# Editing a minibinder against a TIM barrel protein

An arginine on one of the target's loops is the landmark of this site, with a long side chain that offers both a surface to lie against and a positive charge. The target is a xylose isomerase-like TIM barrel domain-containing protein from Clostridiaceae, and the binder is a 77-residue minibinder. Nothing here is measured in a lab: the structures and the effects of edits are all computed predictions.

Target sequence: MKRFMIGQFDRFDINRQNRDFRDYFFGIEVNQMESLDELQILKDNIRDRNLKIGIHFPLLKNQWRARDPQYLSKDNRTYEESINYMASEFERSEQLNPDYILLHYPKPVILDGNVDWSSWRFCDNTEYYYESDISYNYFEERSRNFFKILSQQGKKYNFTPVLELDGLNKYIYETNLLEDLLDEYSNIKLCLDFGRIHLQDCIDDNFIGQDIVRKFGRYTHLVHLWNAKVDINITNSHYPALKSLNVADGWGDMESYFKILNEVNDNYKVLFEHKSHLISDAELEECYQWVGELVNR

Starting binder: KIKSKAAQEKIKDRLLEKIAKLANAGASREELKEVHREFAKNYMDMEFPSDSEQEDFHDDFNDKMADLIEEGKERRQ

Predicted structure:
Amino acid sequence: MKRFMIGQFDRFDINRQNRDFRDYFFGIEVNQMESLDELQILKDNIRDRNLKIGIHFPLLKNQWRARDPQYLSKDNRTYEESINYMASEFERSEQLNPDYILLHYPKPVILDGNVDWSSWRFCDNTEYYYESDISYNYFEERSRNFFKILSQQGKKYNFTPVLELDGLNKYIYETNLLEDLLDEYSNIKLCLDFGRIHLQDCIDDNFIGQDIVRKFGRYTHLVHLWNAKVDINITNSHYPALKSLNVADGWGDMESYFKILNEVNDNYKVLFEHKSHLISDAELEECYQWVGELVNR
Amino acid sequence: KIKSKAAQEKIKDRLLEKIAKLANAGASREELKEVHREFAKNYMDMEFPSDSEQEDFHDDFNDKMADLIEEGKERRQ
């Protein structure tokens, strides 16, 4: 099974495709095409290629006032608009026959107020609640409703719904809620973003990245792979995962995450969600070779 | 919301200059983190034309802050 993927965000970049993609890769993940013209260019370029498509929601930019549907919002109008926005974009996405459609979960994000999130990137304050703003019971009820809707939509349009975990709080990592929902709605899978797991492991004393990979590994459809260096703050965001990057210098231990994931899962994809332009062609090949070794052992 | 690229860059440059002065003076990690929190507050009041440009702006501050801290450490040695 082909397992590796590259990203095509905002527009289809033929130079990135020619430099970064390999015939043995699974496919590409696409996100936020800037216009209908760019969507058509994407379609024209993939038509004759032997690859699969993943969609990072949304497929088309600017179809709603926010990028991400806010399906946990306490504002009923925002919630209703979010459900309609998802349905419209899932319908639009059918034209690509995607393998999966990936959405962020939870959205809004629920923040532990004792953690310093100043280095974490949010577009604005509508993207999160603090734990003090939203009860576990409310979170559970809205999450269950969201899973029901998402599972139904994935079956209707014949795609795997994938939830990418962002910043997490105790409602997720100190309970069995997410596992119970994934077991009940078994067509829904996860994306583990190893870069974000590393970042939260560094800033949140209660978040243990290896434990998260172990807890959710068996549900994982794909990994978003990149690295970053963390000391006083987060630097080198979305740097390619190279073997030469020293954990002792603050880089994420991507090898340990793959070792743990492989204990429970042998059927996941890897998206190189990295800034490939920061490294040479030789370094890019070293990245692919090393990650290939990590994935296949 | 601060939409002007020039205004956004001016704020970023002012805060980076503050980081440089503190780092050169051997300021504590907490003092440096306070400037970073000030960046985060200003950043939340900014508006960008795309997610990519917003991410690049955010990441540029973080990368330059780390460089200035390391440069300050080297100068004090």

That arginine is the target's Arg121. The binder's second and third helices meet its loop and another running from Asp231 to His238. Each mutant is built on the best design so far, called the template, and compared with it. Edited residues always belong to the binder.

Mutant 1. With leucine in place of Lys33 and isoleucine in place of Gln54, predicted affinity falls. On the second helix, Leu33 gives up the lysine's contact with the target's Ile232. On the third, Ile54 rests against the target's Arg67 and Cys123 but cannot make glutamine's hydrogen bond to the Cys123 backbone. The binder also shifts, pulling its Arg29 and Leu32 off Ile232. Either edit could be responsible, and neither is kept.

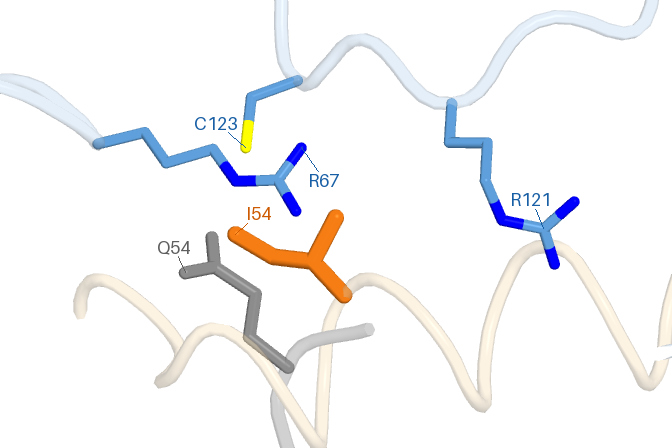
Isoleucine in place of Gln54 near the target's Arg67, Arg121 and Cys123, with the old binder laid onto the new pose, the old side chain gray, the new one orange and target residues blue. Throughout, dashed lines are the polar contacts of just the one model drawn; a bond that most other predictions lack is treated as absent in the text.

Mutant 2. For the variant with arginine in place of Lys33, we'd expect binding on par with the template's. Lysine lies against the target's Ile232, while arginine only grazes Ile232 and Asp231. The positive charge is preserved and no salt bridge is gained, so the template stays.

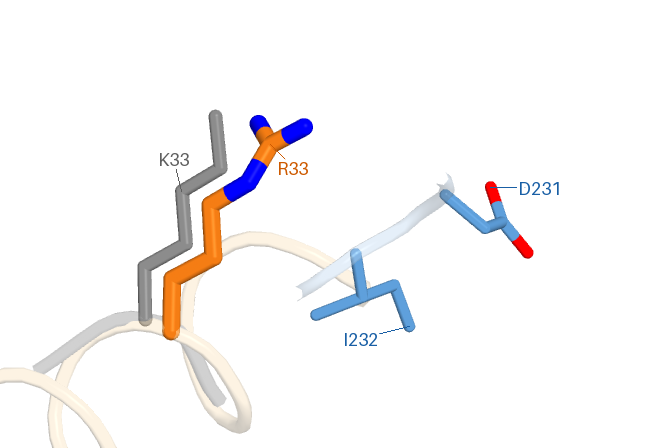
Arginine in place of Lys33, with the target's Asp231 and Ile232.

Mutant 3. Here we model glutamine in place of both Met44 and Asp59, and the pair appears to impair binding severely. Met44, on the second helix, nestles against the target's Phe122, Asp124 and Asn125; glutamine trades that for a hydrogen bond to Tyr128. On the third helix, Gln59 reaches the target's Ile234 backbone and Ser237 but loses the salt bridge to Lys275. The new hydrogen bonds seem poor compensation, and both edits are dropped.

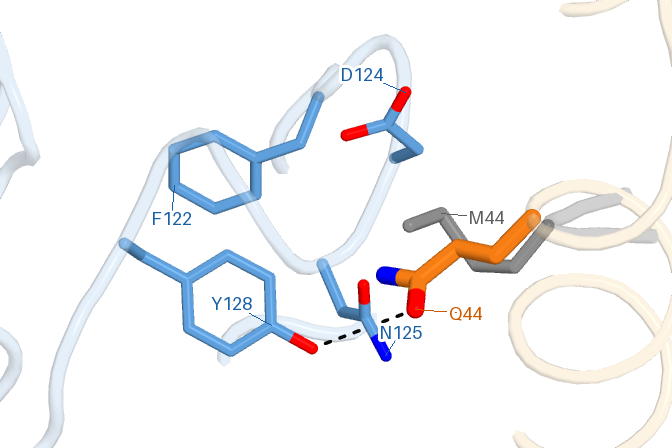
Glutamine in place of Met44, with the target's Phe122, Asp124, Asn125 and Tyr128.

Mutant 4. In this model, isoleucine in place of Gln54 appears to leave the binder much worse at binding. No reliable pose emerges, so the new contacts cannot be read. Isoleucine cannot replace the hydrogen bond to the target's Cys123 backbone, and its branched shape may fit poorly. Why it does more harm alone than in mutant 1 is unclear. Gln54 stays.

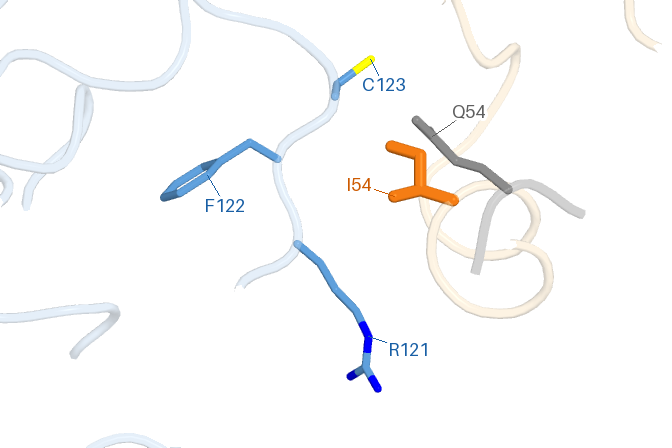
Isoleucine in place of Gln54, with the target's Arg121, Phe122 and Cys123.

Mutant 5. With aspartate in place of both Lys33 and Glu55, computed affinity falls sharply. Asp33 leaves the target's Ile232 and puts a negative charge near its Asp116. On the third helix, the shorter Asp55 forms a salt bridge with the target's Arg121 but loses the hydrogen bond to His238. The binder's Arg29 also loses its salt bridge to Asp231. Repulsion at position 33 plausibly contributes, and neither edit survives.

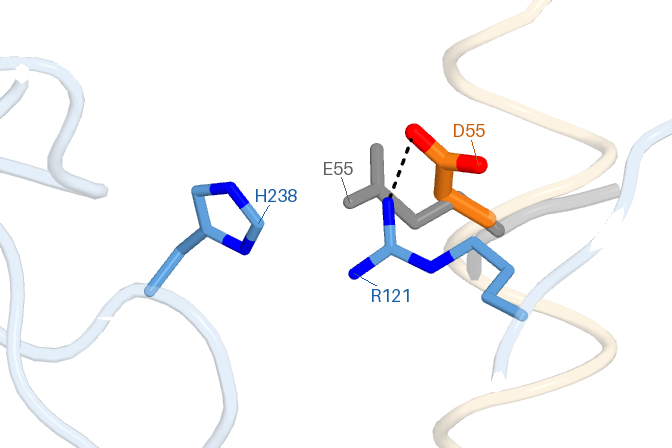
Aspartate in place of Glu55, with the target's Arg121 and His238.

Mutant 6. For the variant with asparagine in place of Gln54 and phenylalanine in place of His58, we'd expect stronger binding than the template's. Asn54 hydrogen-bonds to the target's Arg121 instead of the Cys123 backbone. A helical turn away, Phe58 keeps histidine's contact with Arg121 and extends it to Ser119, while the binder's Asp51 gains a salt bridge to Arg121. An aromatic ring with polar neighbours suits arginine well, which may explain the gain. Both edits enter the template.

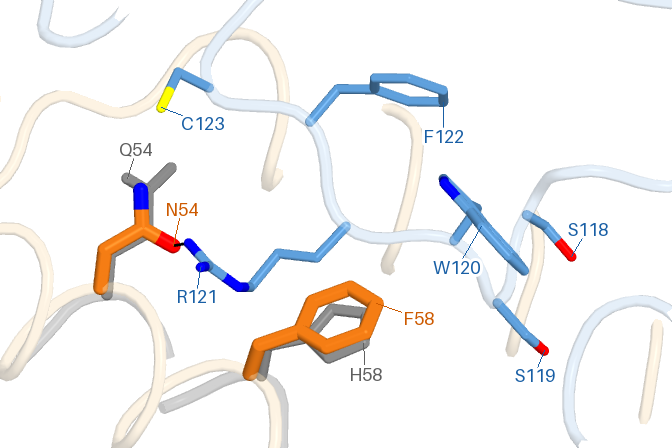
Phenylalanine in place of His58 and asparagine in place of Gln54, with the target's loop from Ser118 to Cys123.

Mutant 7. The model now carries lysine in place of Met44 and tryptophan in place of Asp59, which together appear to leave binding about the same. Lys44 loses the target's Phe122 and Asp124 but still lies against Asn125 and Tyr128, hydrogen-bonding to the latter. Trp59 gives up the Lys275 salt bridge and spreads over the target's Arg121, Ile234 and Ser237. The added packing may offset the losses. The template is unchanged.

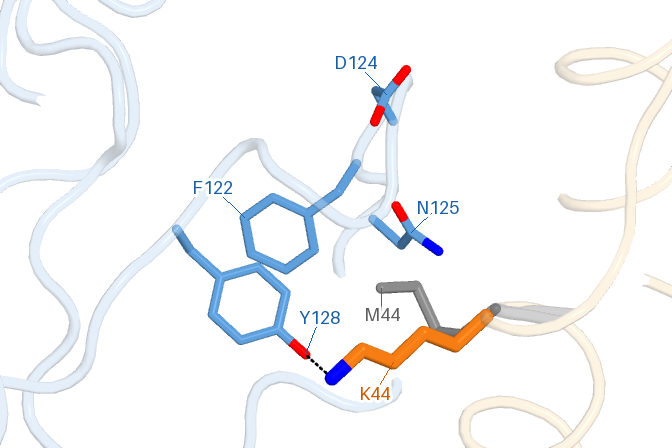
Lysine in place of Met44, with the target's Phe122, Asp124, Asn125 and Tyr128.

Mutant 8. Modeled on the current template, arginine in place of Lys33 appears to leave the binder no better or worse at binding. Again it only brushes the target's Asp231 and Ile232, where lysine rests on Ile232. The binder's Leu32 also slips off Ile232 without evident cost. Lys33 stays.

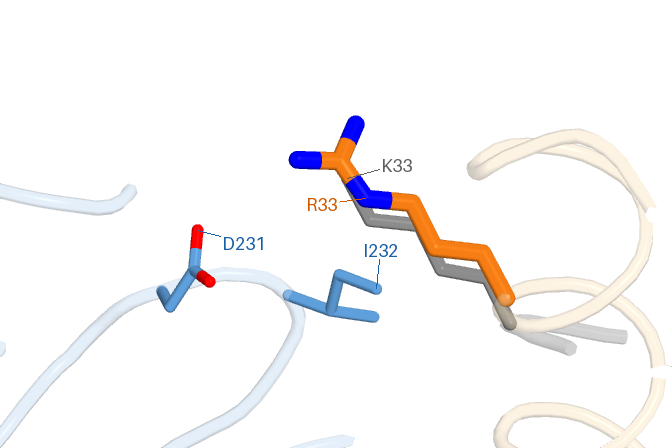
Arginine in place of Lys33, with the target's Asp231 and Ile232.

Mutant 9. With leucine in place of Asp51 and histidine in place of Asn62, predicted affinity drops steeply, and the model finds no convincing pose. Both positions lie on the third helix. Asp51 pairs with the target's Arg67 and Arg121, which uncharged leucine cannot do. Asn62 hydrogen-bonds to the target's Asn233 through both backbone and side chain, an arrangement a ring might disturb. Both edits are discarded.

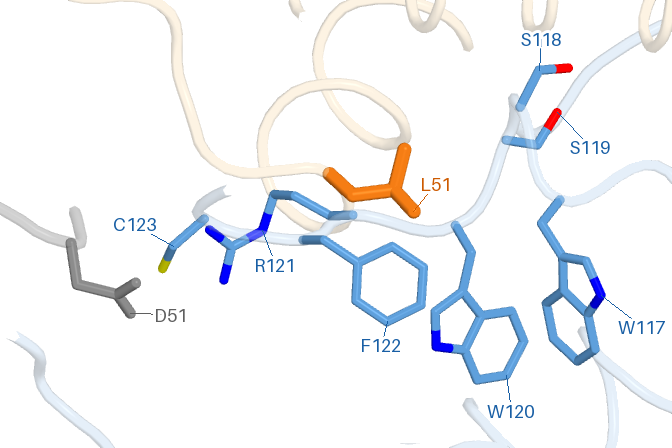
Leucine in place of Asp51, laid onto the earlier design's pose, with the target's Trp117 through Cys123.

Mutant 10. For the variant with arginine in place of Ser52 and glutamine in place of Glu55, we'd expect binding to be stronger than the template's. Early in the third helix, Arg52 turns serine's hydrogen bond with the target's Asp10 into a salt bridge. Gln55 stays against the target's Arg121 and adds a hydrogen bond to His238. Either could help, and both are carried forward.

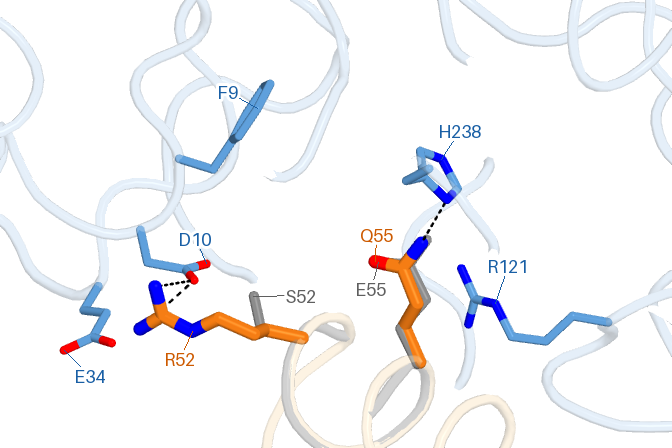
Glutamine in place of Glu55 and arginine in place of Ser52, with the target's Phe9, Asp10, Glu34, Arg121 and His238.

Mutant 11. This time we model methionine in place of Lys1 and proline in place of Asp59, and they appear to impair binding badly. No dependable pose results. Lys1, at the binder's tip, only skims the target's Asp124, whereas Asp59 pairs with Lys275. Since mutant 7 tolerates losing that salt bridge, proline's tendency to break a helix is the likelier cause. Neither edit is kept.

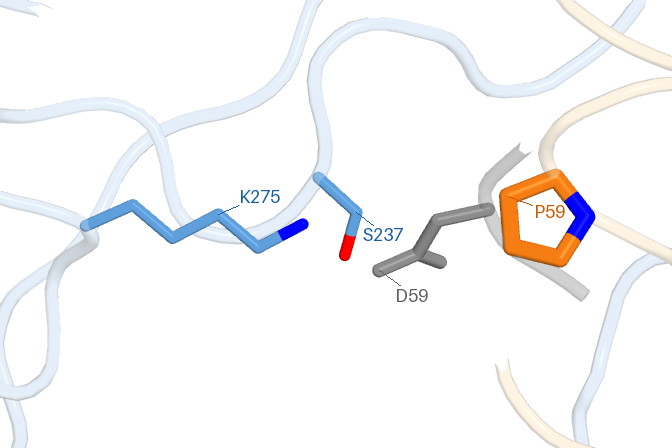
Proline in place of Asp59, with the target's Ser237 and Lys275.

Mutant 12. In this model, methionine in place of Asn62 appears to leave the binder far worse at binding, with no trustworthy pose. This edit alone removes the small polar side chain that hydrogen-bonds to the target's Asn233. Mutant 7 keeps the asparagine but loses that bond without a net penalty, so fit may matter too: methionine and histidine are both larger. Asn62 stays.

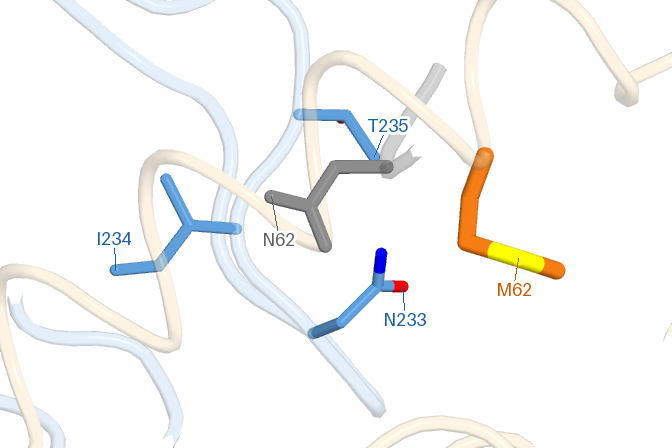
Methionine in place of Asn62, laid onto the earlier design's pose, with the target's Asn233, Ile234 and Thr235.

Mutant 13. With histidine in place of Asn54 and glutamate in place of Gln55, predicted affinity stays about where it was. His54 exchanges a hydrogen bond to the target's Arg121 for contact with Cys123. Glu55 lets go of His238 and forms salt bridges with the target's Arg67 and Arg121, but the binder's Asp51 loses its own bridge to Arg67. The trades seem to cancel, and the template stands.

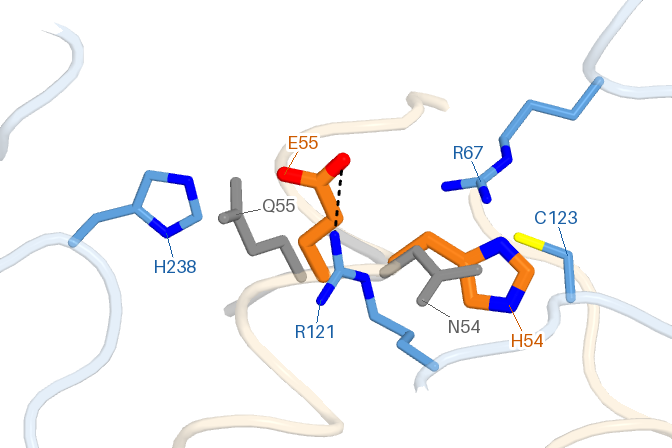
Glutamate in place of Gln55 and histidine in place of Asn54, with the target's Arg67, Arg121, Cys123 and His238.

Mutant 14. For the variant with lysine in place of Pro49 and arginine in place of Phe58, we'd expect weaker binding than the template's. Pro49, in the loop before the third helix, grazes the target's Lys61, and lysine finds no lasting partner. Arg58 still touches the target's Arg121, but loses Ser119 and sets positive charge against positive charge. The binder's Tyr43 and Asn54 lose their hold on Arg121 too. Repulsion is a reasonable suspect, and both edits are dropped.

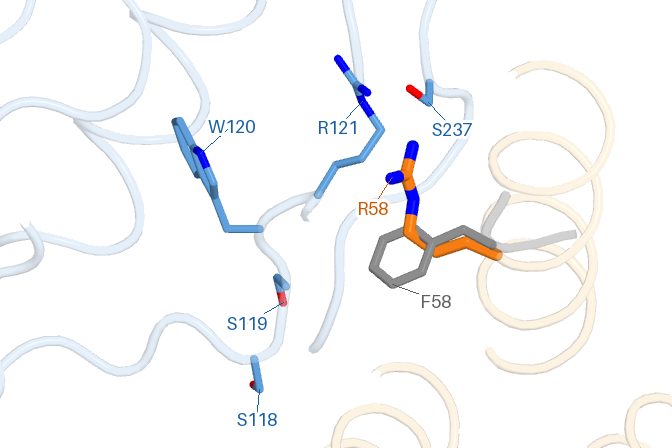
Arginine in place of Phe58, with the target's Ser118 through Arg121 and Ser237.

Mutant 15. Here the modeled edit is leucine in place of Tyr43, and it appears to enhance binding. Tyrosine, on the second helix, leans on the target's Arg121 and hydrogen-bonds to the Phe122 backbone; leucine scarcely reaches Arg121. Elsewhere, the binder's Arg37 gains contact with Ser118 and its Asn62 with Ile234, while Gln55 loses its bond to His238. The contacts don't clearly explain the gain, though a smaller side chain may let the helices settle. Leu43 joins the template.

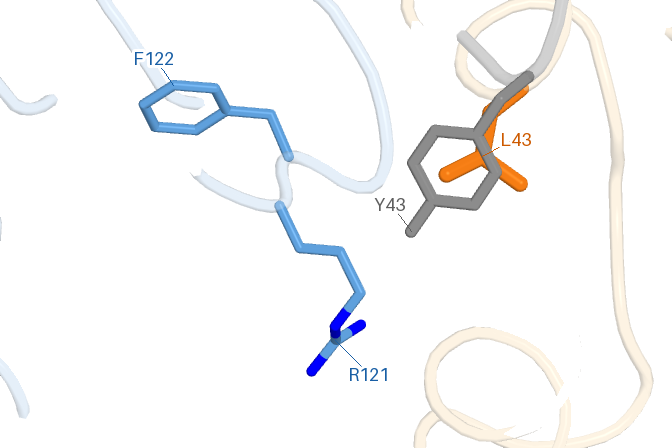
Leucine in place of Tyr43, with the target's Arg121 and Phe122.

Mutant 16. In this model, valine in place of Lys33 and asparagine in place of Met44 appear to leave the binder much worse at binding. Val33 keeps only a glancing contact with the target's Ile232. Asn44 makes little contact where methionine lies against the target's Phe122, Asp124 and Tyr128, and the binder's His36 loses its hydrogen bond to Ser118. Both replacements may be too short, and neither is retained.

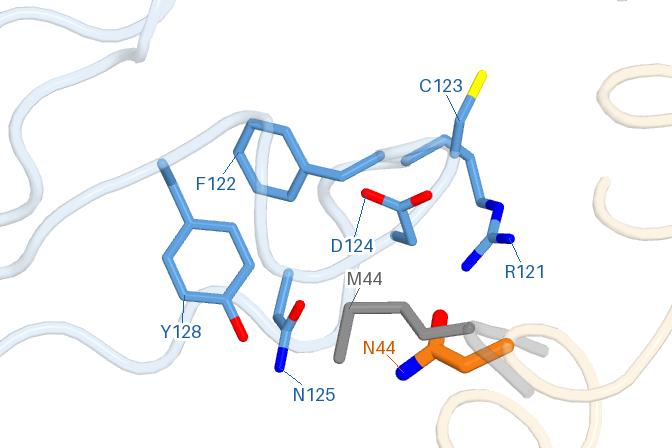
Asparagine in place of Met44, with the target's Arg121 through Asn125 and Tyr128.

Mutant 17. With methionine in place of Arg29 and asparagine in place of His36, computed affinity falls a long way. Both sit on the second helix. Met29 still touches the target's Ile232 but forfeits the salt bridge to Asp231. Asn36 preserves the hydrogen bond to the target's Ser118, yet loses the ring's packing against Ser118, Ser119 and Asn233. The surviving contacts seem insufficient, and the template stays.

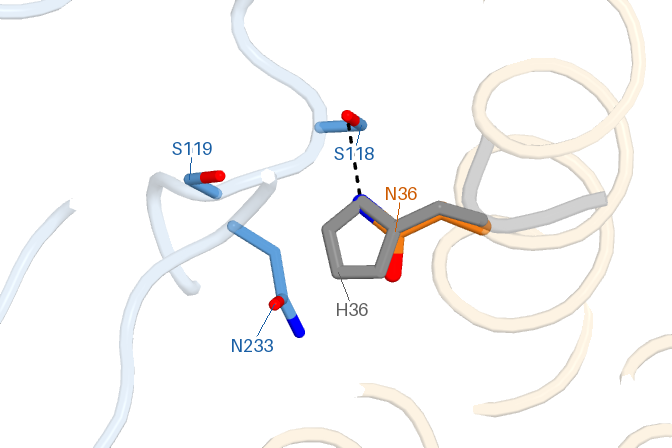
Asparagine in place of His36, with the target's Ser118, Ser119 and Asn233.

The best design is mutant 15, which carries Leu43, Arg52, Asn54, Gln55 and Phe58. It has a confidently modeled interface and is predicted to bind far better than the starting design.

Final binder: KIKSKAAQEKIKDRLLEKIAKLANAGASREELKEVHREFAKNLMDMEFPSDRENQDFFDDFNDKMADLIEEGKERRQ

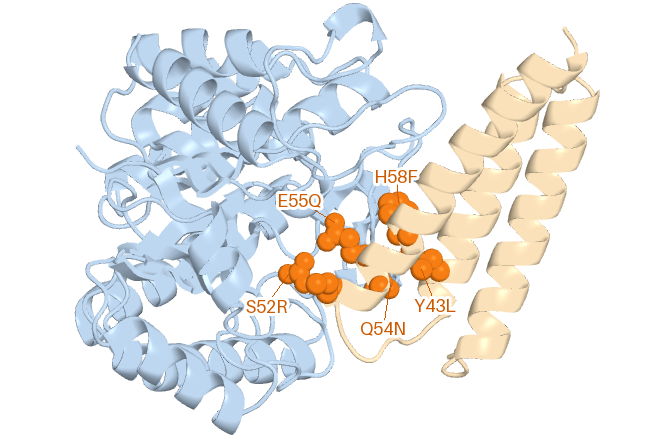
The whole final complex, with the target pale blue, the binder pale orange and side chains that differ from the start as orange spheres.

The predictions favor a third helix that surrounds the target's Arg121 with an acid at binder position 51, polar side chains at 54 and 55, and an aromatic ring at 58. They also favor arginine at 52 facing the target's Asp10, and asparagine at 62 against Asn233. On the second helix, they favor arginine at 29 for the target's Asp231, a long basic side chain at 33 beside Ile232, histidine at 36 against Ser118, leucine over tyrosine at 43, and methionine at 44 against Phe122 and Tyr128.

The clearest things to avoid, each modeled alone, are isoleucine at 54 and methionine at 62. Paired edits give less certain warnings against an acid at 33 near the target's Asp116, a positive charge at 58 beside Arg121, asparagine or glutamine at 44, and proline within the third helix.